# Side-chain substitutions in a nanobody directed at an ArsR/SmtB family transcription factor

The target is an ArsR/SmtB family transcription factor from Actinomycetes, possibly a single domain of the protein. Its site combines helices, loops and an arginine-rich strand. The binder is a 125-residue nanobody, numbered sequentially rather than by an antibody scheme. All structures are predicted, and each effect comes from comparing modelled interfaces, not from measurement.

Target sequence: MHFIAGDWEQRPGVPQSLIRDRLAAIAEPGRFEMCRHLLGEPITTSELAKRMGVSEPQVSRHLKRLRQVGLVTSRREGRMIYHRLHPQLVLSLGSDVLTAIMR

Starting nanobody: DVQLVESGGGLVNPGGSLRLSCAASGRDLSTHVFGWFRQAPGKEREFVVAILYNGPLYDAVSLEGRFTISRDNAKNTVYLQINSLRPEDTAVYYCASVRLDNLILYDDPESYDYWGQGTLVTVSS

Backbone model:
């Protein structure tokens, strides 16, 4: 099977190492489940821990991993820190993987 | 280490537009987050917008959609398009960057390690 060059050759490529790190970050079952809760409105660490029934330190470790690959970001609003998953970056993962494999 | 040089500032009339540029140099820029901040006279530096290698990290751009960030990875340049300029937009605009794996709060200036010298935007009143 052979992919023909075209629009895919001209797409800006995400670094291969970042693509693999993003896949590894999401593949862990706890972080995959966590992404369900991060997809909606921005959410705090304590509320996330409550919804998942796990400790806040465990949530913080998972959030750190997801932040380090850019799938989750955090911001301060007032006195609270809120986290959210970036759906556009998750949506692009499939095409990013295909583009990286082609090269 | 990363070096950042902003350009494109100047004097504009209200309602006008400007495009600011931030030329970046350094190693491993593809894993850096770039942000635009601004500082009006007598005010603290405030967050405007940020971008990853492959997409923006803003949903907190609350300036009525007048600010658009983009990135040209081939030129290692980040752009800030500012439309419908108002006197309140008068400020020094700064480009900043940080490695993605070191970013904690994307809208906090203390999260960013590298800063440009700034470019002045003046909107006549």

Initially, the nanobody's CDR3 runs along the target strand from Thr73 to Arg76 and reaches the helical residues Leu18, Gln68 and Val69. CDR2 meets the target's Gly13 to Pro15 loop, Thr73 and His86.

## CDR3 at the helix and strand

The first step changes binder Asp101 to Lys, giving what is likely a far poorer binder than the starting design. Asp101 packs against target Gln68, whereas the variant cannot be placed reliably. A positive charge may be unwelcome so near target Arg67.

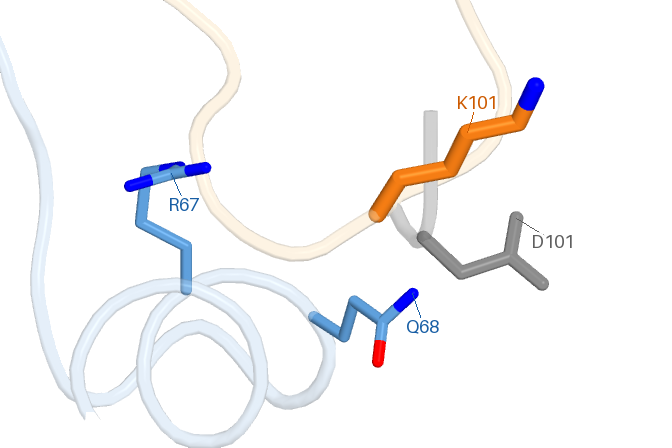
Asp101 to Lys, laid onto the earlier pose near Arg67 and Gln68, with the old side chain gray, the new one orange and target residues blue. Here and below, any dashes link polar atoms that lie close in one sampled model; a bond that most other predictions lack is treated as absent in the text.

Judged against the starting design, the CDR3 variant Leu105 to Phe has a much looser predicted hold. Leucine lies against target Ser74, Arg75 and Ile81; phenylalanine yields no dependable complex. The rigid ring may be too large for this spot.

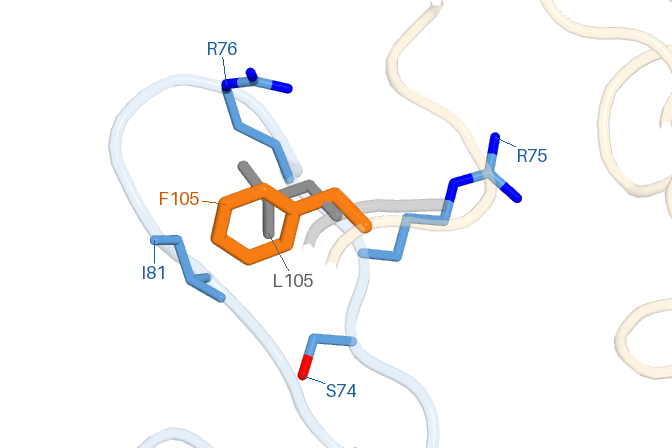
Leu105 to Phe, with target Ser74, Arg75, Arg76 and Ile81.

## The CDR2 turn and the CDR3 contacts

The CDR2 variant Gly55 to Val is expected to bind more tightly than the starting design, and is carried forward. Glycine makes no steady contact, while valine packs against target Gln88 and Leu89, plausibly covering exposed nonpolar surface. Binder Thr31 and Leu52 gain contacts with target Pro15 and Gly70, respectively. Meanwhile, binder Tyr53 loses Pro15 and its hydrogen bond to the Gly13 backbone, and Asn54 leaves Val14.

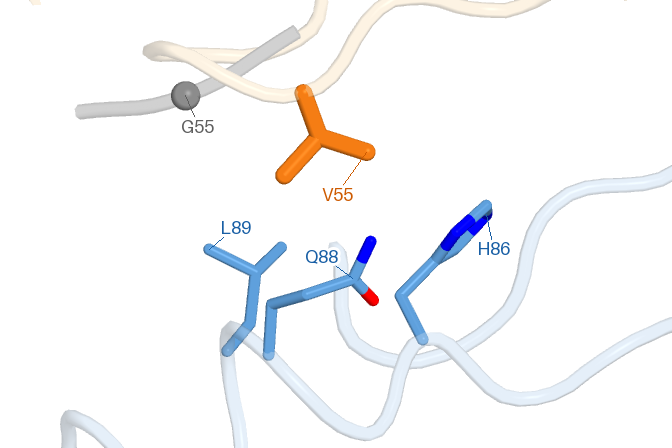
Gly55 to Val, with target His86, Gln88 and Leu89.

According to the prediction, a CDR3 variant combining Leu100 to Met, Asp101 to Tyr, Leu105 to Phe and Tyr106 to Leu binds far worse than the best design so far. The original residues span target Gln68 to Gly70 and the strand, and their replacements produce no credible arrangement. Phe105 is already unfavorable alone, so little can be inferred about the others.

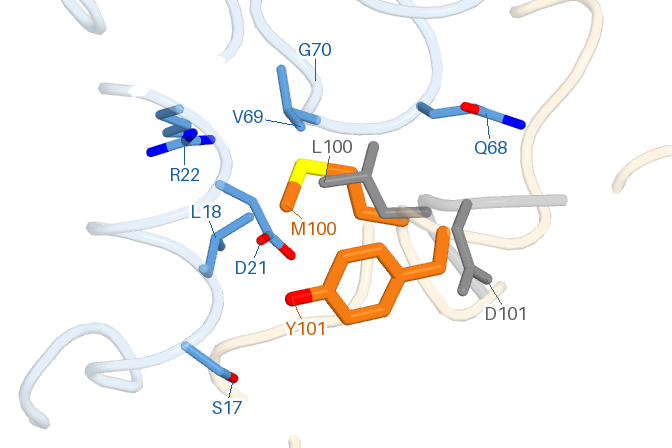
Leu100 to Met and Asp101 to Tyr, with target residues including Leu18, Gln68, Val69 and Gly70.

Leu52 to Phe in CDR2 likely makes a much poorer binder than the best design so far. Leucine sits against target Gly70 and Leu89, but with phenylalanine the binding geometry is uncertain. A close approach to the backbone at glycine may leave little room for a ring.

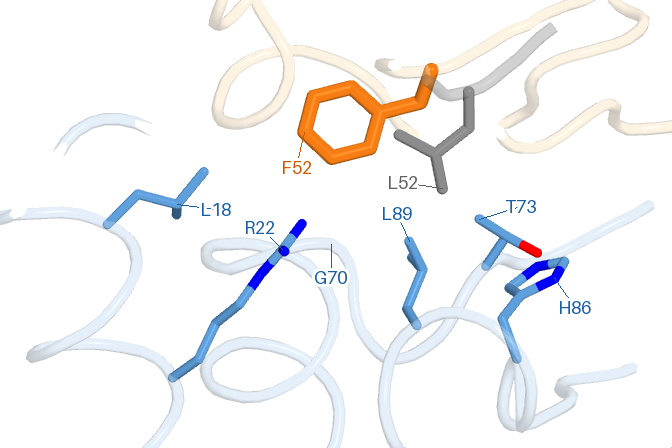
Leu52 to Phe, with target residues including Gly70, Thr73 and Leu89.

## Around the rim

Against the best design so far, the CDR1 variant Ser30 to Ile has a modelled hold neither firmer nor looser, and is not retained. Serine grazes target Gly13 and Pro15, whereas isoleucine packs on Pro15. That gain may be offset as binder Tyr53 and Asn73 lose contact with target Val14 and Pro12, respectively.

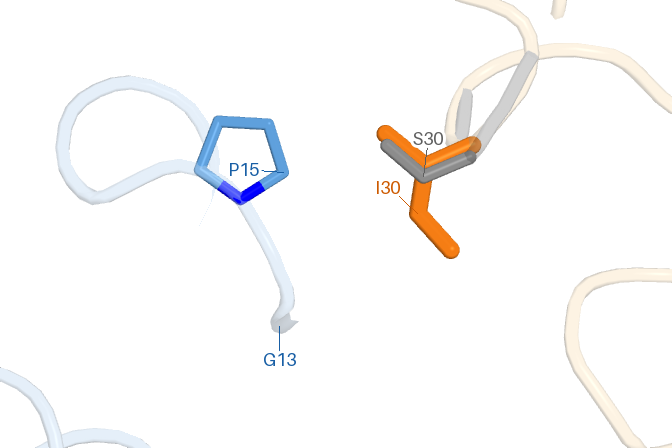
Ser30 to Ile, with target Gly13 and Pro15.

The CDR3 variant Leu103 to Gln is expected to bind much less tightly than the best design so far. Leucine only brushes target Arg67, yet glutamine leaves the complex poorly defined. The contacts do not explain this, though leucine might support the loop's shape.

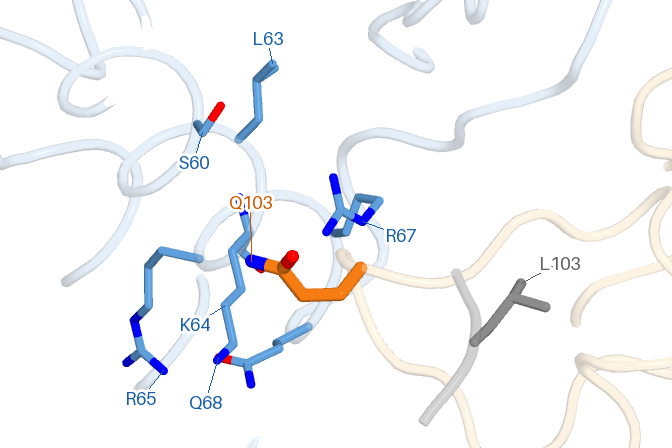
Leu103 to Gln, laid onto the earlier pose near target Leu63, Lys64, Arg67 and Gln68.

With Asp59 changed to Glu in CDR2, the nanobody is predicted to bind worse than the best design so far. Aspartate scarcely reaches target Arg75; glutamate packs against it without forming a salt bridge. The added contact brings no benefit, perhaps because the longer side chain is more costly to immobilize.

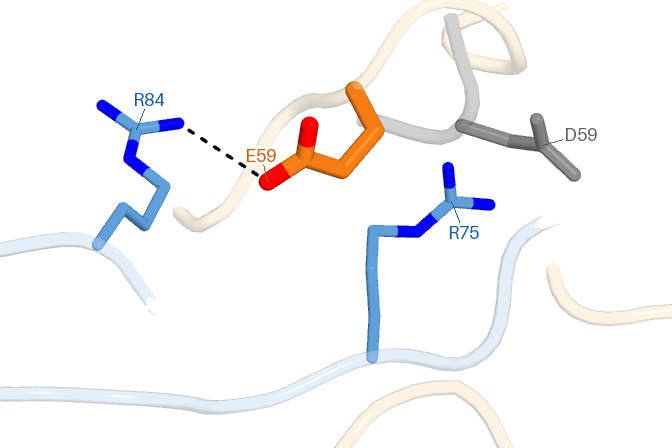
Asp59 to Glu, with target Arg75 and Arg84.

## The CDR2 face and neighboring loops

Changing binder Val55 to Gln likely gives a far poorer binder than the best design so far. Valine's packing on target Gln88 and Leu89 gives way to an unsettled complex. Together with the glycine comparison, this suggests a preference for a compact nonpolar side chain.

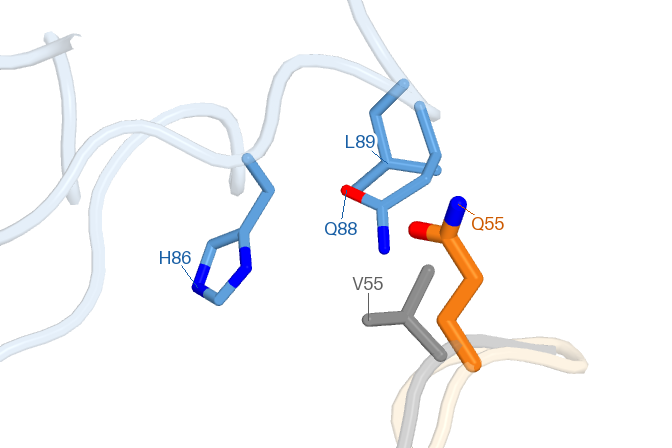
Val55 to Gln, laid onto the earlier pose near target His86, Gln88 and Leu89.

Relative to the best design so far, a variant with Ser30 to Gly, Leu100 to Thr, Ile104 to Met and Leu105 to Gly has a much looser computed hold. Ser30 and Ile104 are marginal contacts, while Leu100 covers target Val69 and Gly70, and Leu105 covers Ser74, Arg75 and Ile81. No reliable placement emerges. Shrinking both leucines is a plausible cause, but no substitution is isolated.

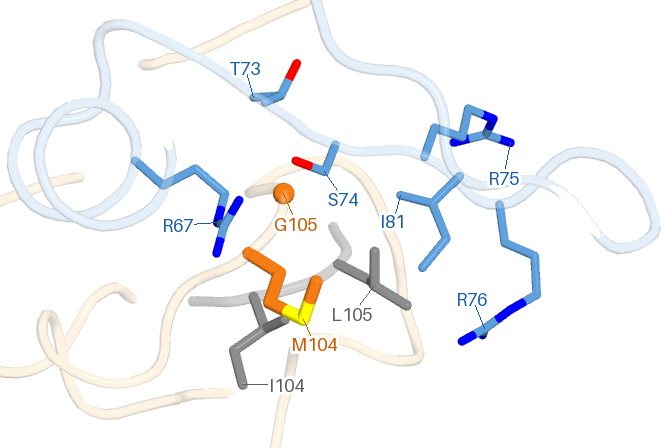
Ile104 to Met and Leu105 to Gly, with target residues including Arg67, Ser74, Arg75 and Ile81.

The Asp59 to Trp variant is expected to bind far less tightly than the best design so far. Aspartate lies just within reach of target Arg75, and tryptophan gives no convincing complex. Both larger replacements are unfavorable, suggesting that a short acid suits this positively charged edge.

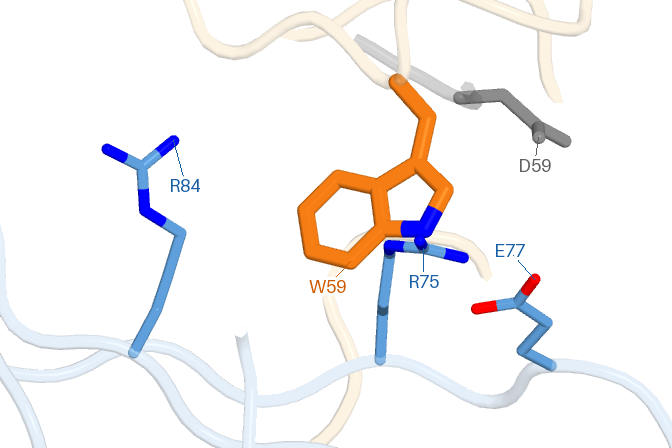
Asp59 to Trp, laid onto the earlier pose near target Arg75, Glu77 and Arg84.

According to the prediction, the CDR2 variant Tyr53 to Arg binds far worse than the best design so far. Tyrosine rests on target Pro12 and Val14; with arginine, the nanobody's position is unresolved. Repulsion from nearby target Arg22 is one possible reason.

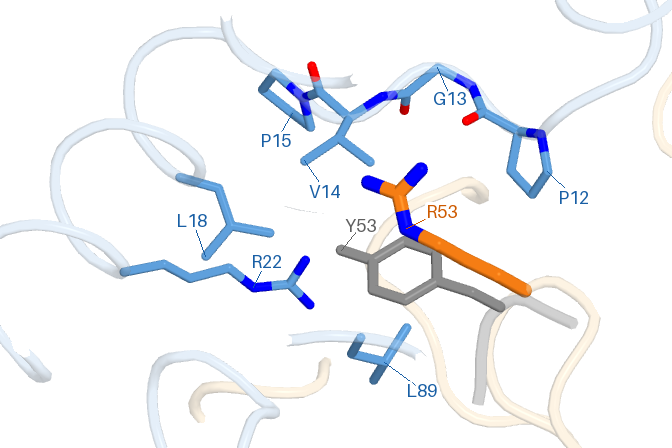
Tyr53 to Arg, laid onto the earlier pose near target Pro12, Val14 and Arg22.

## CDR3 along the strand

Tyr106 to Ser in the binder likely makes it far poorer than the best design so far. Tyrosine packs along target Thr73, Ser74 and Arg75, and its backbone hydrogen-bonds to that of Ser74. The serine variant finds no well-supported position. Serine could make the same backbone bond, so the ring's packing probably matters.

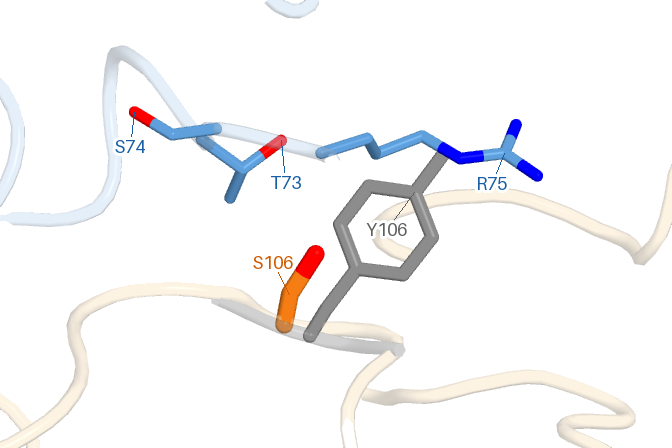
Tyr106 to Ser, with target Thr73, Ser74 and Arg75.

Judged against the best design so far, the Asp107 to Asn variant has a much firmer predicted hold, and is carried forward. Both residues pack on target Arg75 and hydrogen-bond to the Arg76 backbone. Binder Val55 gains contact with target His86, while binder Asp108 loses its salt bridge to Arg76. These contacts do not readily explain so large an effect. Asp107's initial salt bridge to Arg75 is already absent by this step, and a neutral amide may be easier to bury.

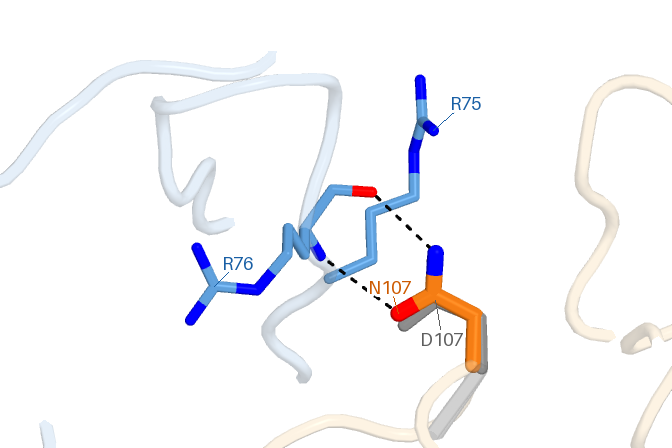
Asp107 to Asn, with target Arg75 and Arg76.

## Across the three loops

A variant combining Ser30 to Gly, Leu52 to Ile, Tyr53 to Asp and Ile104 to Glu is expected to bind more tightly than the best design so far, and all four are kept. Asp53 trades tyrosine's packing on target Val14 for a salt bridge to Arg22 and packing on Leu89. Ile52 only grazes Gly70 and its surroundings, and positions 30 and 104 stay marginal. Binder Val55 loses target His86, and binder Asn73 loses Pro12. The new charge pair is an attractive explanation, consistent with the Arg53 result, but is not tested alone.

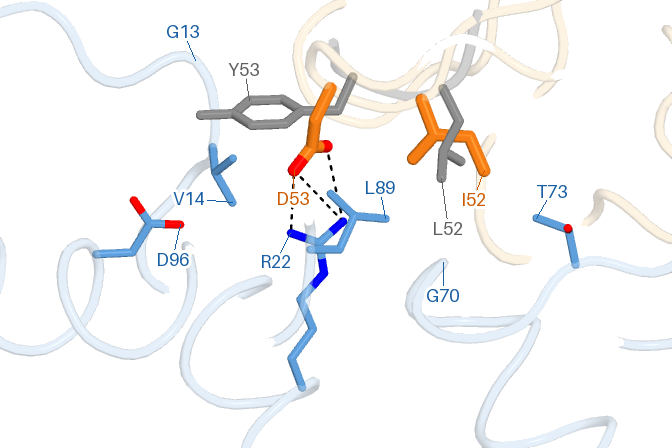
Tyr53 to Asp and Leu52 to Ile, with target residues including Val14, Arg22, Gly70 and Leu89.

Combining Gly30 to His, Asp53 to Gln, Asp101 to Gln and Leu105 to Gln is predicted to give far worse binding than the best design so far. Gln53 keeps target Leu89 but reduces the Arg22 salt bridge to a hydrogen bond. Gln101 largely withdraws from Gln68, Gln105 stays on the strand but loses Arg76, and His30 remains peripheral. Lost charge pairing and poorer packing may both contribute.

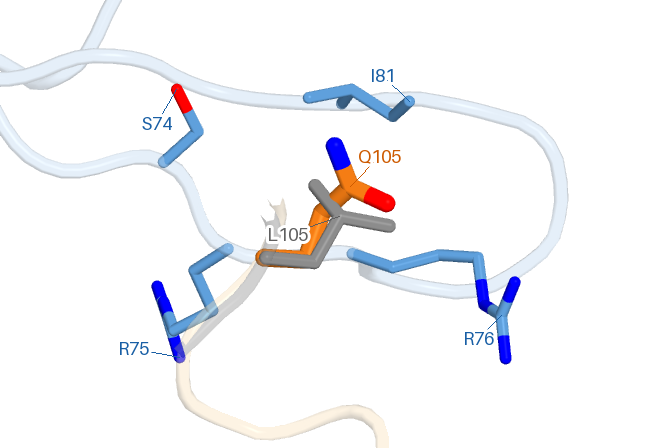
Leu105 to Gln, with target Ser74, Arg75, Arg76 and Ile81.

## The complete interface

The best design overall carries Ser30 to Gly, Leu52 to Ile, Tyr53 to Asp, Gly55 to Val, Ile104 to Glu and Asp107 to Asn. Its interface is modelled with confidence, and it is predicted to bind far better than the starting nanobody.

Final nanobody: DVQLVESGGGLVNPGGSLRLSCAASGRDLGTHVFGWFRQAPGKEREFVVAIIDNVPLYDAVSLEGRFTISRDNAKNTVYLQINSLRPEDTAVYYCASVRLDNLELYNDPESYDYWGQGTLVTVSS

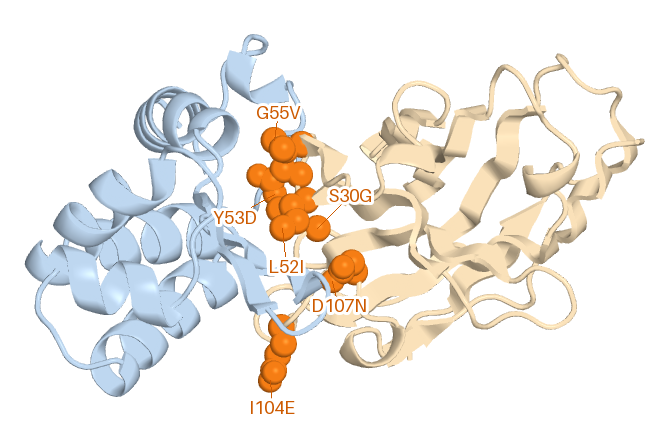
The final complex, with the target pale blue, the binder pale orange and the substituted side chains as orange spheres.

Along the target strand, the predictions favor leucine at binder position 105, tyrosine at 106 with its backbone paired to Ser74, and a neutral amide at 107. Binder Leu100 covers target Leu18, Val69 and Gly70, with Asp101 against Gln68. In CDR2, they favor compact, nonpolar Val55 against target Gln88 and Leu89, beside an unchanged Leu57 on Thr73 and His86. Short acids at 53 and 59 pair with target Arg22 and Arg75, respectively, although Asp53 is supported only in combination.

The predictions disfavor positive charge at 53 or 101, phenylalanine at 52 or 105, larger residues at 59, glutamine at 55 or 103, and serine at 106. Overall, they point to closely fitted nonpolar side chains, with acids placed where they can pair with the target's arginines.